# Fitting a minibinder to a psyllid DPH4 homolog

Our starting design was a minibinder of 70 residues, folded into three helices and set against a DPH4 homolog from Psyllidae, or possibly one domain of that protein.

The target sequence: MNHFEILNCNVNSTLEEIKENYKSLILKYHPDKNSEHQEMFLKINEAWNILKDEKERKLYESQLLSQQQTHMNIYKSVSLSDMEHKGESQMFTYPCRCGAEFCIEEQDTEGDSSDDNILIACDTCSLLLEITAR

The starting binder: SRRMMYIRYYLNPTAVARNSERDIREGRPVDKDYVELMLEYLEIIKGAKYLGGLRRLRKRVEDILDILNQ

Computed backbone of the complex, before any changes:
Amino acid sequence: MNHFEILNCNVNSTLEEIKENYKSLILKYHPDKNSEHQEMFLKINEAWNILKDEKERKLYESQLLSQQQTHMNIYKSVSLSDMEHKGESQMFTYPCRCGAEFCIEEQDTEGDSSDDNILIACDTCSLLLEITAR
Amino acid sequence: SRRMMYIRYYLNPTAVARNSERDIREGRPVDKDYVELMLEYLEIIKGAKYLGGLRRLRKRVEDILDILNQ
Repeated sequence: MNHFEILNCNVNSTLEEIKENYKSLILKYHPDKNSEHQEMFLKINEAWNILKDEKERKLYESQLLSQQQTHMNIYKSVSLSDMEHKGESQMFTYPCRCGAEFCIEEQDTEGDSSDDNILIACDTCSLLLEITAR
Repeated sequence: SRRMMYIRYYLNPTAVARNSERDIREGRPVDKDYVELMLEYLEIIKGAKYLGGLRRLRKRVEDILDILNQ
């Protein structure tokens, strides 16, 4: 359940409507009435803390939309040696399907790279390139 | 999972930077508060080793804010 659903509201609800629902739910799920309500009580308060702030709410709405429309879409997996080294700009590039380039700075490829592969997003279309460890 | 959450937080600032750069170029208004919030998200995820280009993306967002503050 997303934060709007926890507070019995939706993305079109006004702050005042959300606040009134929050007040009602806090009273209903107060742990003094039933100790098994503690998990739901925490979720209600978490939801309110996000949705009461206009900036946090807007960001949360963006994340919900992203979850509905975007799954991880890796265009390609390449090694660093498959990328073009732009020596004077200290970058590695790889062509994106959209006609732009994936770009990563040399310093972001340095250091302890025995861990997970690196993901970068295309600046233009947001497709993902996976850069495999050597 | 935490990794999937960080990837989503990375994709949002990427899209906001791209859209804001386009809107500035075309003379349309940009929501400064929303751009500032994306900078905060980038601070949250700056230690994620599996995300490349975070320094470059942060600079893009900062450059947008510099333009908006003029």

Every structure and outcome here was predicted by computation, and none was measured in an assay.

The binder's first helix rested I7 on target M72 and L119, and Y10 on target I120 and A121. Its second helix lay against target K55, K58 and L59. The following loop hydrogen-bonded, backbone to backbone, with target L119, and arginines on the third helix met target E105, D108 and D123.

Each mutant was built on the best design so far, the incumbent, and compared with it. Replacements always refer to the binder.

## The acidic patch and the strand beside it

As far as predicted binding went, D31N+E36L+L37M+R55E was detrimental. Binder D31 had formed a salt bridge with target K58, L37 had leaned on target K55 and L59, and E36 had no regular partner. Binder R55 had paired with target E105 and D108, so a glutamate there plausibly brought repulsion. The mutant could not be placed reliably, however, and the starting design stayed.

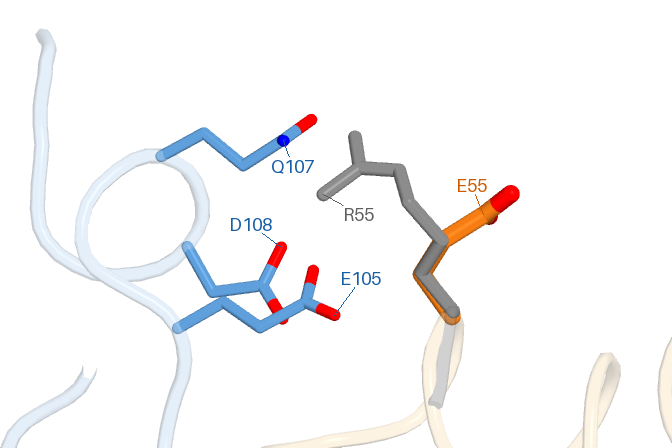
R55E laid onto the earlier pose near target E105, Q107 and D108, with the old side chain gray, the new one orange and target residues blue. The close-ups each come from a single predicted structure, whose polar contacts are dashed; a bond that most other predictions lack is treated as absent in the text.

What Y10V+L51M+R60K did, basically, was reduce predicted binding. Binder Y10 had both packed against the target strand and hydrogen-bonded to its backbone at A121, and valine has neither the ring nor the hydroxyl. Binder L51 had only grazed that strand, while R60 had paired with target D123. With no dependable new pose, the tyrosine was only a suspect.

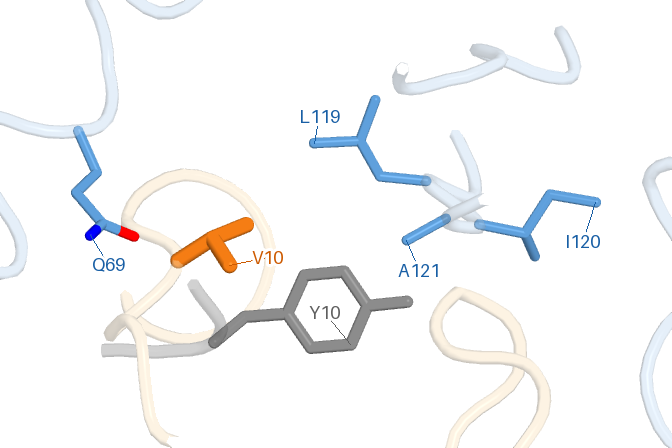
Y10V beside target L119, I120 and A121.

Y9V+Y10H was predicted to impair binding. Binder Y9 had rested on target Q63, and both replacements shortened a side chain. The new arrangement was uncertain, but histidine may have lacked the reach of Y10 toward the target strand.

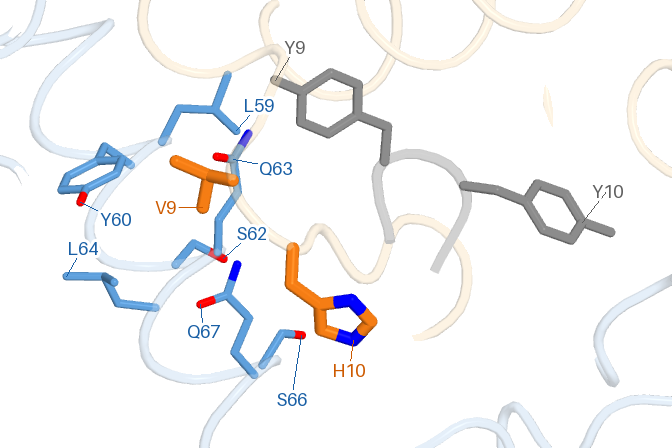
Y10H and Y9V laid onto the earlier pose, with target S62, Q63 and S66.

Bottom line on R8Q+T14H: improved binding in the prediction. Binder R8 had lain against target Q67, whereas Q8 packed against target S66 and hydrogen-bonded to it. Binder T14 had merely brushed target A121 and C122, and the larger histidine settled onto A121. Either gain could have outweighed binder R60 losing its packing on target D123. This mutant became the incumbent.

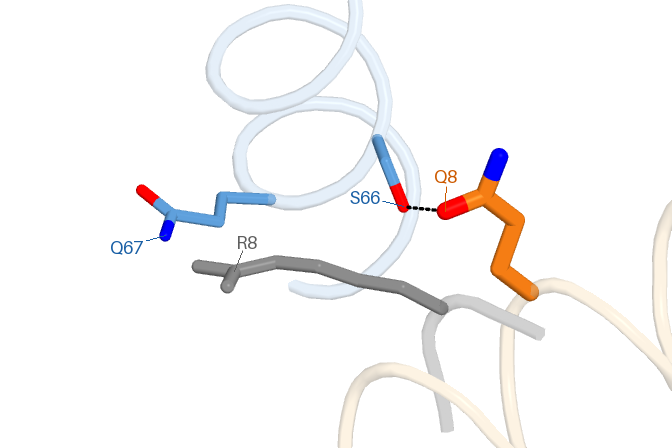
R8Q beside target S66 and Q67.

## Around the target's strands and adjoining loop

For computed binding, L11E+R18H+L51F+R60D was severely detrimental, and no trustworthy pose emerged. Binder L11 had packed against target L128 and R18 against target T124, with L51 skimming target L119. Putting a charge against a leucine looked costly, as did facing target D123 with an aspartate where binder R60 had made a salt bridge.

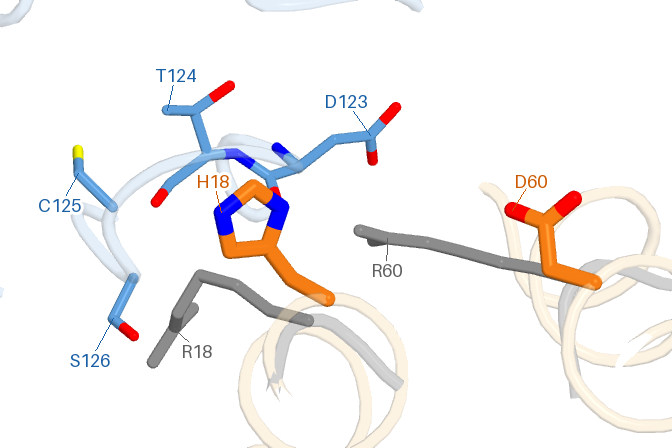
R18H and R60D laid onto the earlier pose near target D123, T124 and C125.

What Y10I+R18H did was cut predicted binding sharply. Isoleucine's side chain could not supply the tyrosine's hydrogen bond to target A121, and histidine may have fallen short of target T124. The new contacts were unresolved, but this was another loss involving binder Y10.

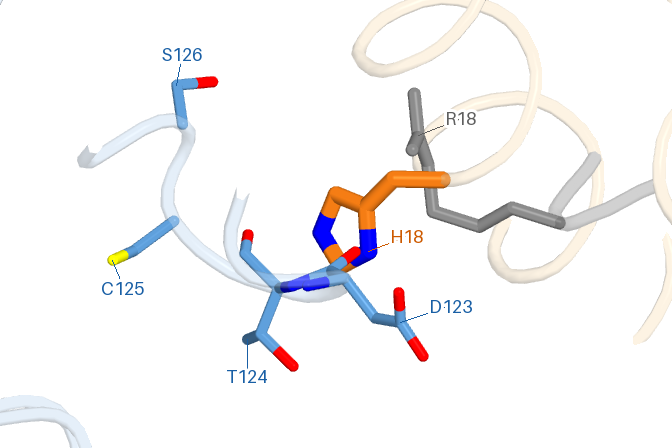
R18H beside target D123, T124 and C125.

L11Q+Y50L was expected to impair binding greatly. Again a polar residue replaced the binder leucine on target L128, plausibly spoiling a hydrophobic contact. Binder Y50 had held target L119 through its backbone, which leucine could in principle also do, but the pose was too uncertain to tell.

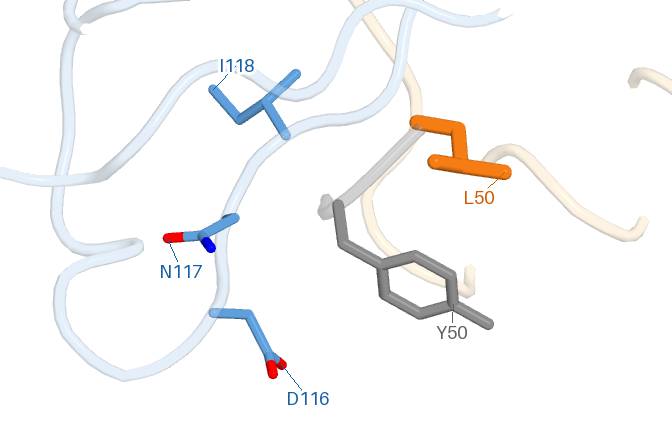
Y50L laid onto the earlier pose near target D116, N117 and I118.

## The target's helical face

The bottom line on Y9F+N12H+Y34R+K59R was better predicted binding. In the incumbent, none of these positions had a stable target contact, and binder F9 and R34 still had none. But H12 now lay against target S62, and R59 formed a salt bridge with target E105. The ring's broader surface or arginine's longer reach may have helped, and all four replacements were carried forward.

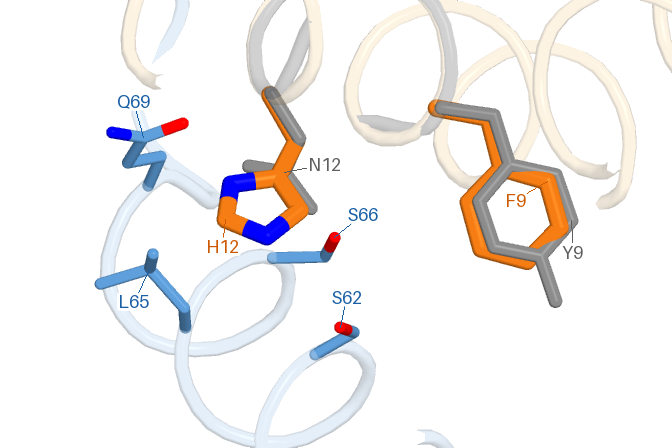
N12H and Y9F near target S62, L65 and S66, with the old binder laid onto the new pose.

As far as modelled binding went, F9W+Y50E+R56N+R60M was highly detrimental, leaving no credible pose. Binder F9 had lacked a lasting contact, but R56 and R60 had both paired with target D123. Removing those positive charges, while adding an acid to the binder loop, probably suited this acidic region poorly.

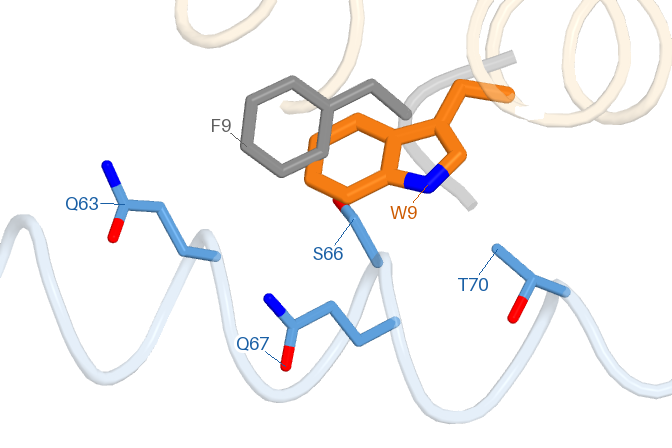
F9W with target Q63, S66, Q67 and T70.

What H12L+R55L+R56L did, in essence, was lower predicted binding steeply. Binder H12 had touched target S62, R55 had engaged target Q107 and D108, and R56 had paired with target D123. Where the leucines sat was unclear, but their side chains could offer neither hydrogen bonds nor charge to these polar partners.

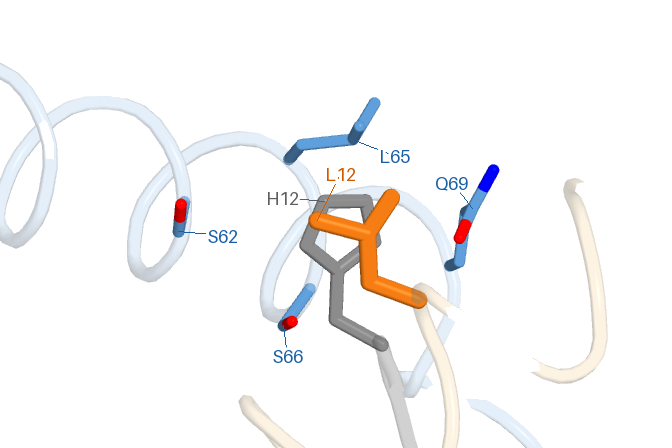
H12L beside target S62, L65 and S66.

P13A+D23N+Y41A was predicted to improve binding greatly. Binder positions 13 and 23 had no persistent target contact before or after. Binder Y41 had packed against target S62 and hydrogen-bonded to the backbone of S62 and Q63, while the little alanine sat on target L59.

The pose also shifted. Binder S1 gained a backbone hydrogen bond to target E46, R2 a salt bridge with target E56, and M5 packing against target I50, although Y10 left target I120. Perhaps the bulky Y41 had propped the binder away from that surface, and removing a proline may also have steadied the first helix. This mutant took over as incumbent.

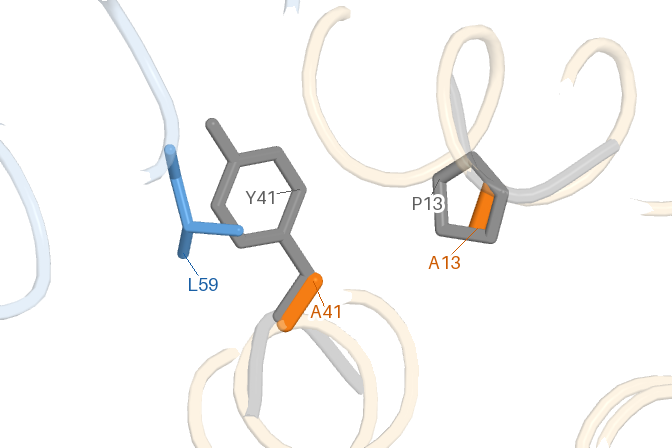
Y41A and P13A with target L59, the old binder laid onto the new pose.

Bottom line on Q8Y+A41Y: much poorer computed binding. Binder Q8 had hydrogen-bonded to target Q63 and the backbone of T70, whereas Y8 engaged target S62 and S66. The restored Y41 hardly reached target S62, and the contacts just gained by binder S1, R2 and M5 vanished. That supported the case for a small residue at binder position 41, though neither mutant isolated it.

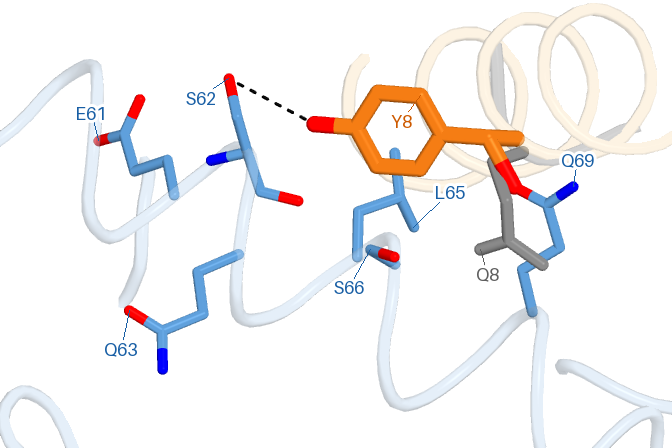
Q8Y near target S62, Q63 and S66, with the old binder laid onto the new pose.

## The first helix and the flanking salt bridges

In terms of predicted binding, R2V+I7E+H12F+Y50N was detrimental. Binder V2 lost the salt bridge to target E56, and E7 put a charge against hydrophobic target M72 and L119. Binder F12 packed broadly along the target helix but gave up histidine's hydrogen bonds to S62 and Q63. Binder N50 kept the backbone link to target L119, so the other replacements seemed likelier causes.

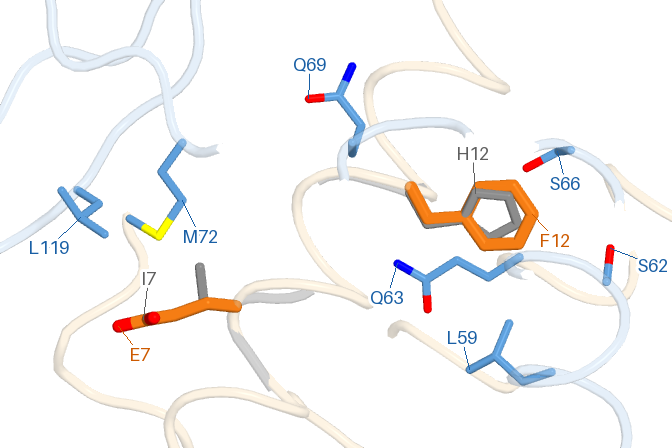
H12F and I7E with target S62, Q63, M72 and L119.

What R3Y+L37I+R56T did was weaken modelled binding drastically. Binder R3 gave up its salt bridge with target D116. Binder T56 hydrogen-bonded to target E105 but lost the arginine's packing and its bridge to target D123. Binder I37 still lay on target K58 and L59, though nearby E40 lost its pairing with target K55. Lost charge pairing seemed the best explanation.

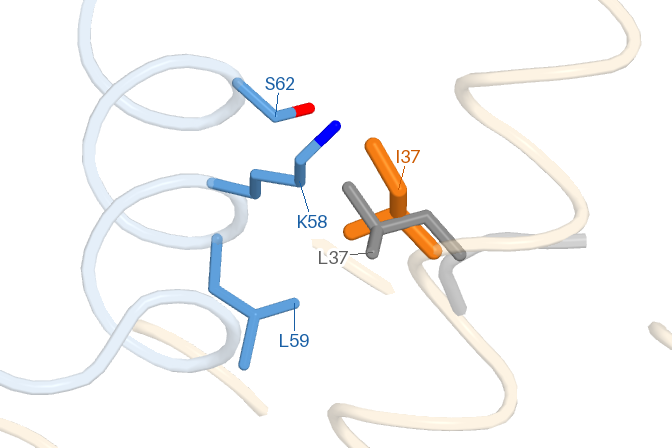
L37I beside target K58, L59 and S62.

F9W+R34Q+L37V+R56Q was expected to impair binding. Binder W9 stayed on target L59 while trading target E56 for S62. Binder Q34 lost the arginine's hydrogen bond to target S62, and the shorter V37 no longer held target K58 and L59. Binder Q56 kept target E105 but not D123. Fresh packing elsewhere apparently did not compensate, especially as binder H12 also lost contacts.

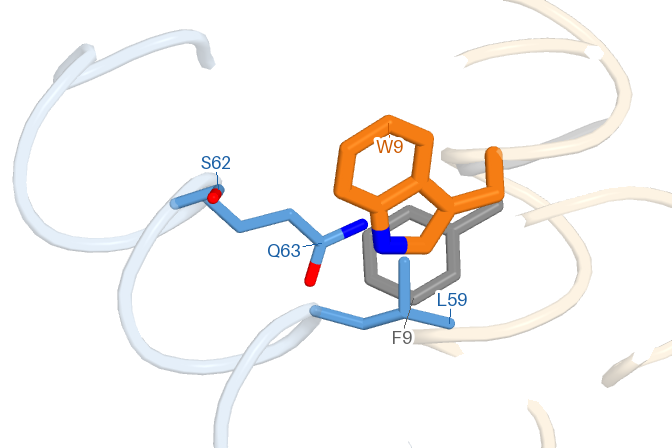
F9W near target L59, S62 and Q63, with the old binder laid onto the new pose.

The bottom line on R3F+H12E was poorer predicted binding. Binder F3 found no partner in place of the salt bridge to target D116, and E12 only brushed target Q63, where histidine had packed and hydrogen-bonded. Either loss could have accounted for the result, and the incumbent stayed.

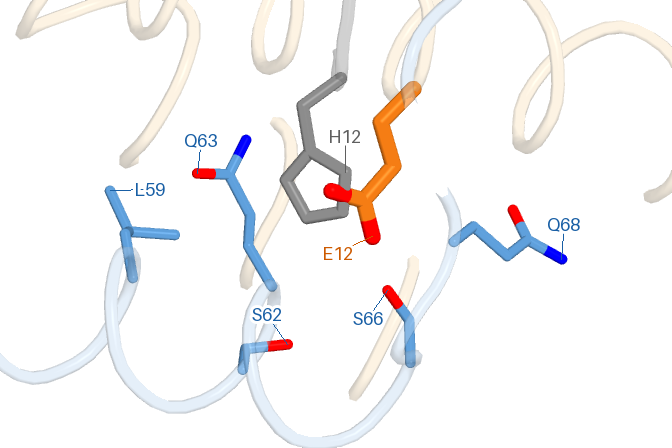
H12E beside target S62, Q63 and S66.

## The interface as a whole

The best design carried R8Q+Y9F+N12H+P13A+T14H+D23N+Y34R+Y41A+K59R. It was predicted to bind far better than the start, with a confidently modelled interface.

Its sequence: SRRMMYIQFYLHAHAVARNSERNIREGRPVDKDRVELMLEALEIIKGAKYLGGLRRLRRRVEDILDILNQ

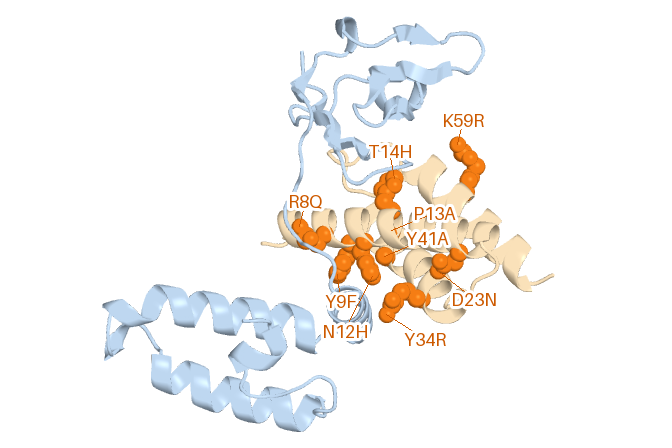
The final complex, with the target pale blue, the binder pale orange and side chains that differ from the start as orange spheres.

So what did this target want? Because replacements always came in groups, the lessons for single positions remained inferences. The predictions favored arginines facing the target's acids: binder R2 at E56, R3 at D116, and R55, R56, R59 and R60 across E105, D108 and D123. Along the target's strands, they favored hydrophobic binder I7 and L11, the ring and hydrogen bond of Y10, H14 against target A121, and a loop backbone paired with target L119. The long binder R18 reached the target loop beyond.

On the target's helical face, they favored hydrogen-bonding side chains at binder Q8 and H12, with F9, L37 and a small A41 gathered around target L59. They disfavored designs that neutralized or reversed the arginines' charge, put polar residues at the hydrophobic contacts, replaced binder Y10 or H12, or returned bulk to binder position 41.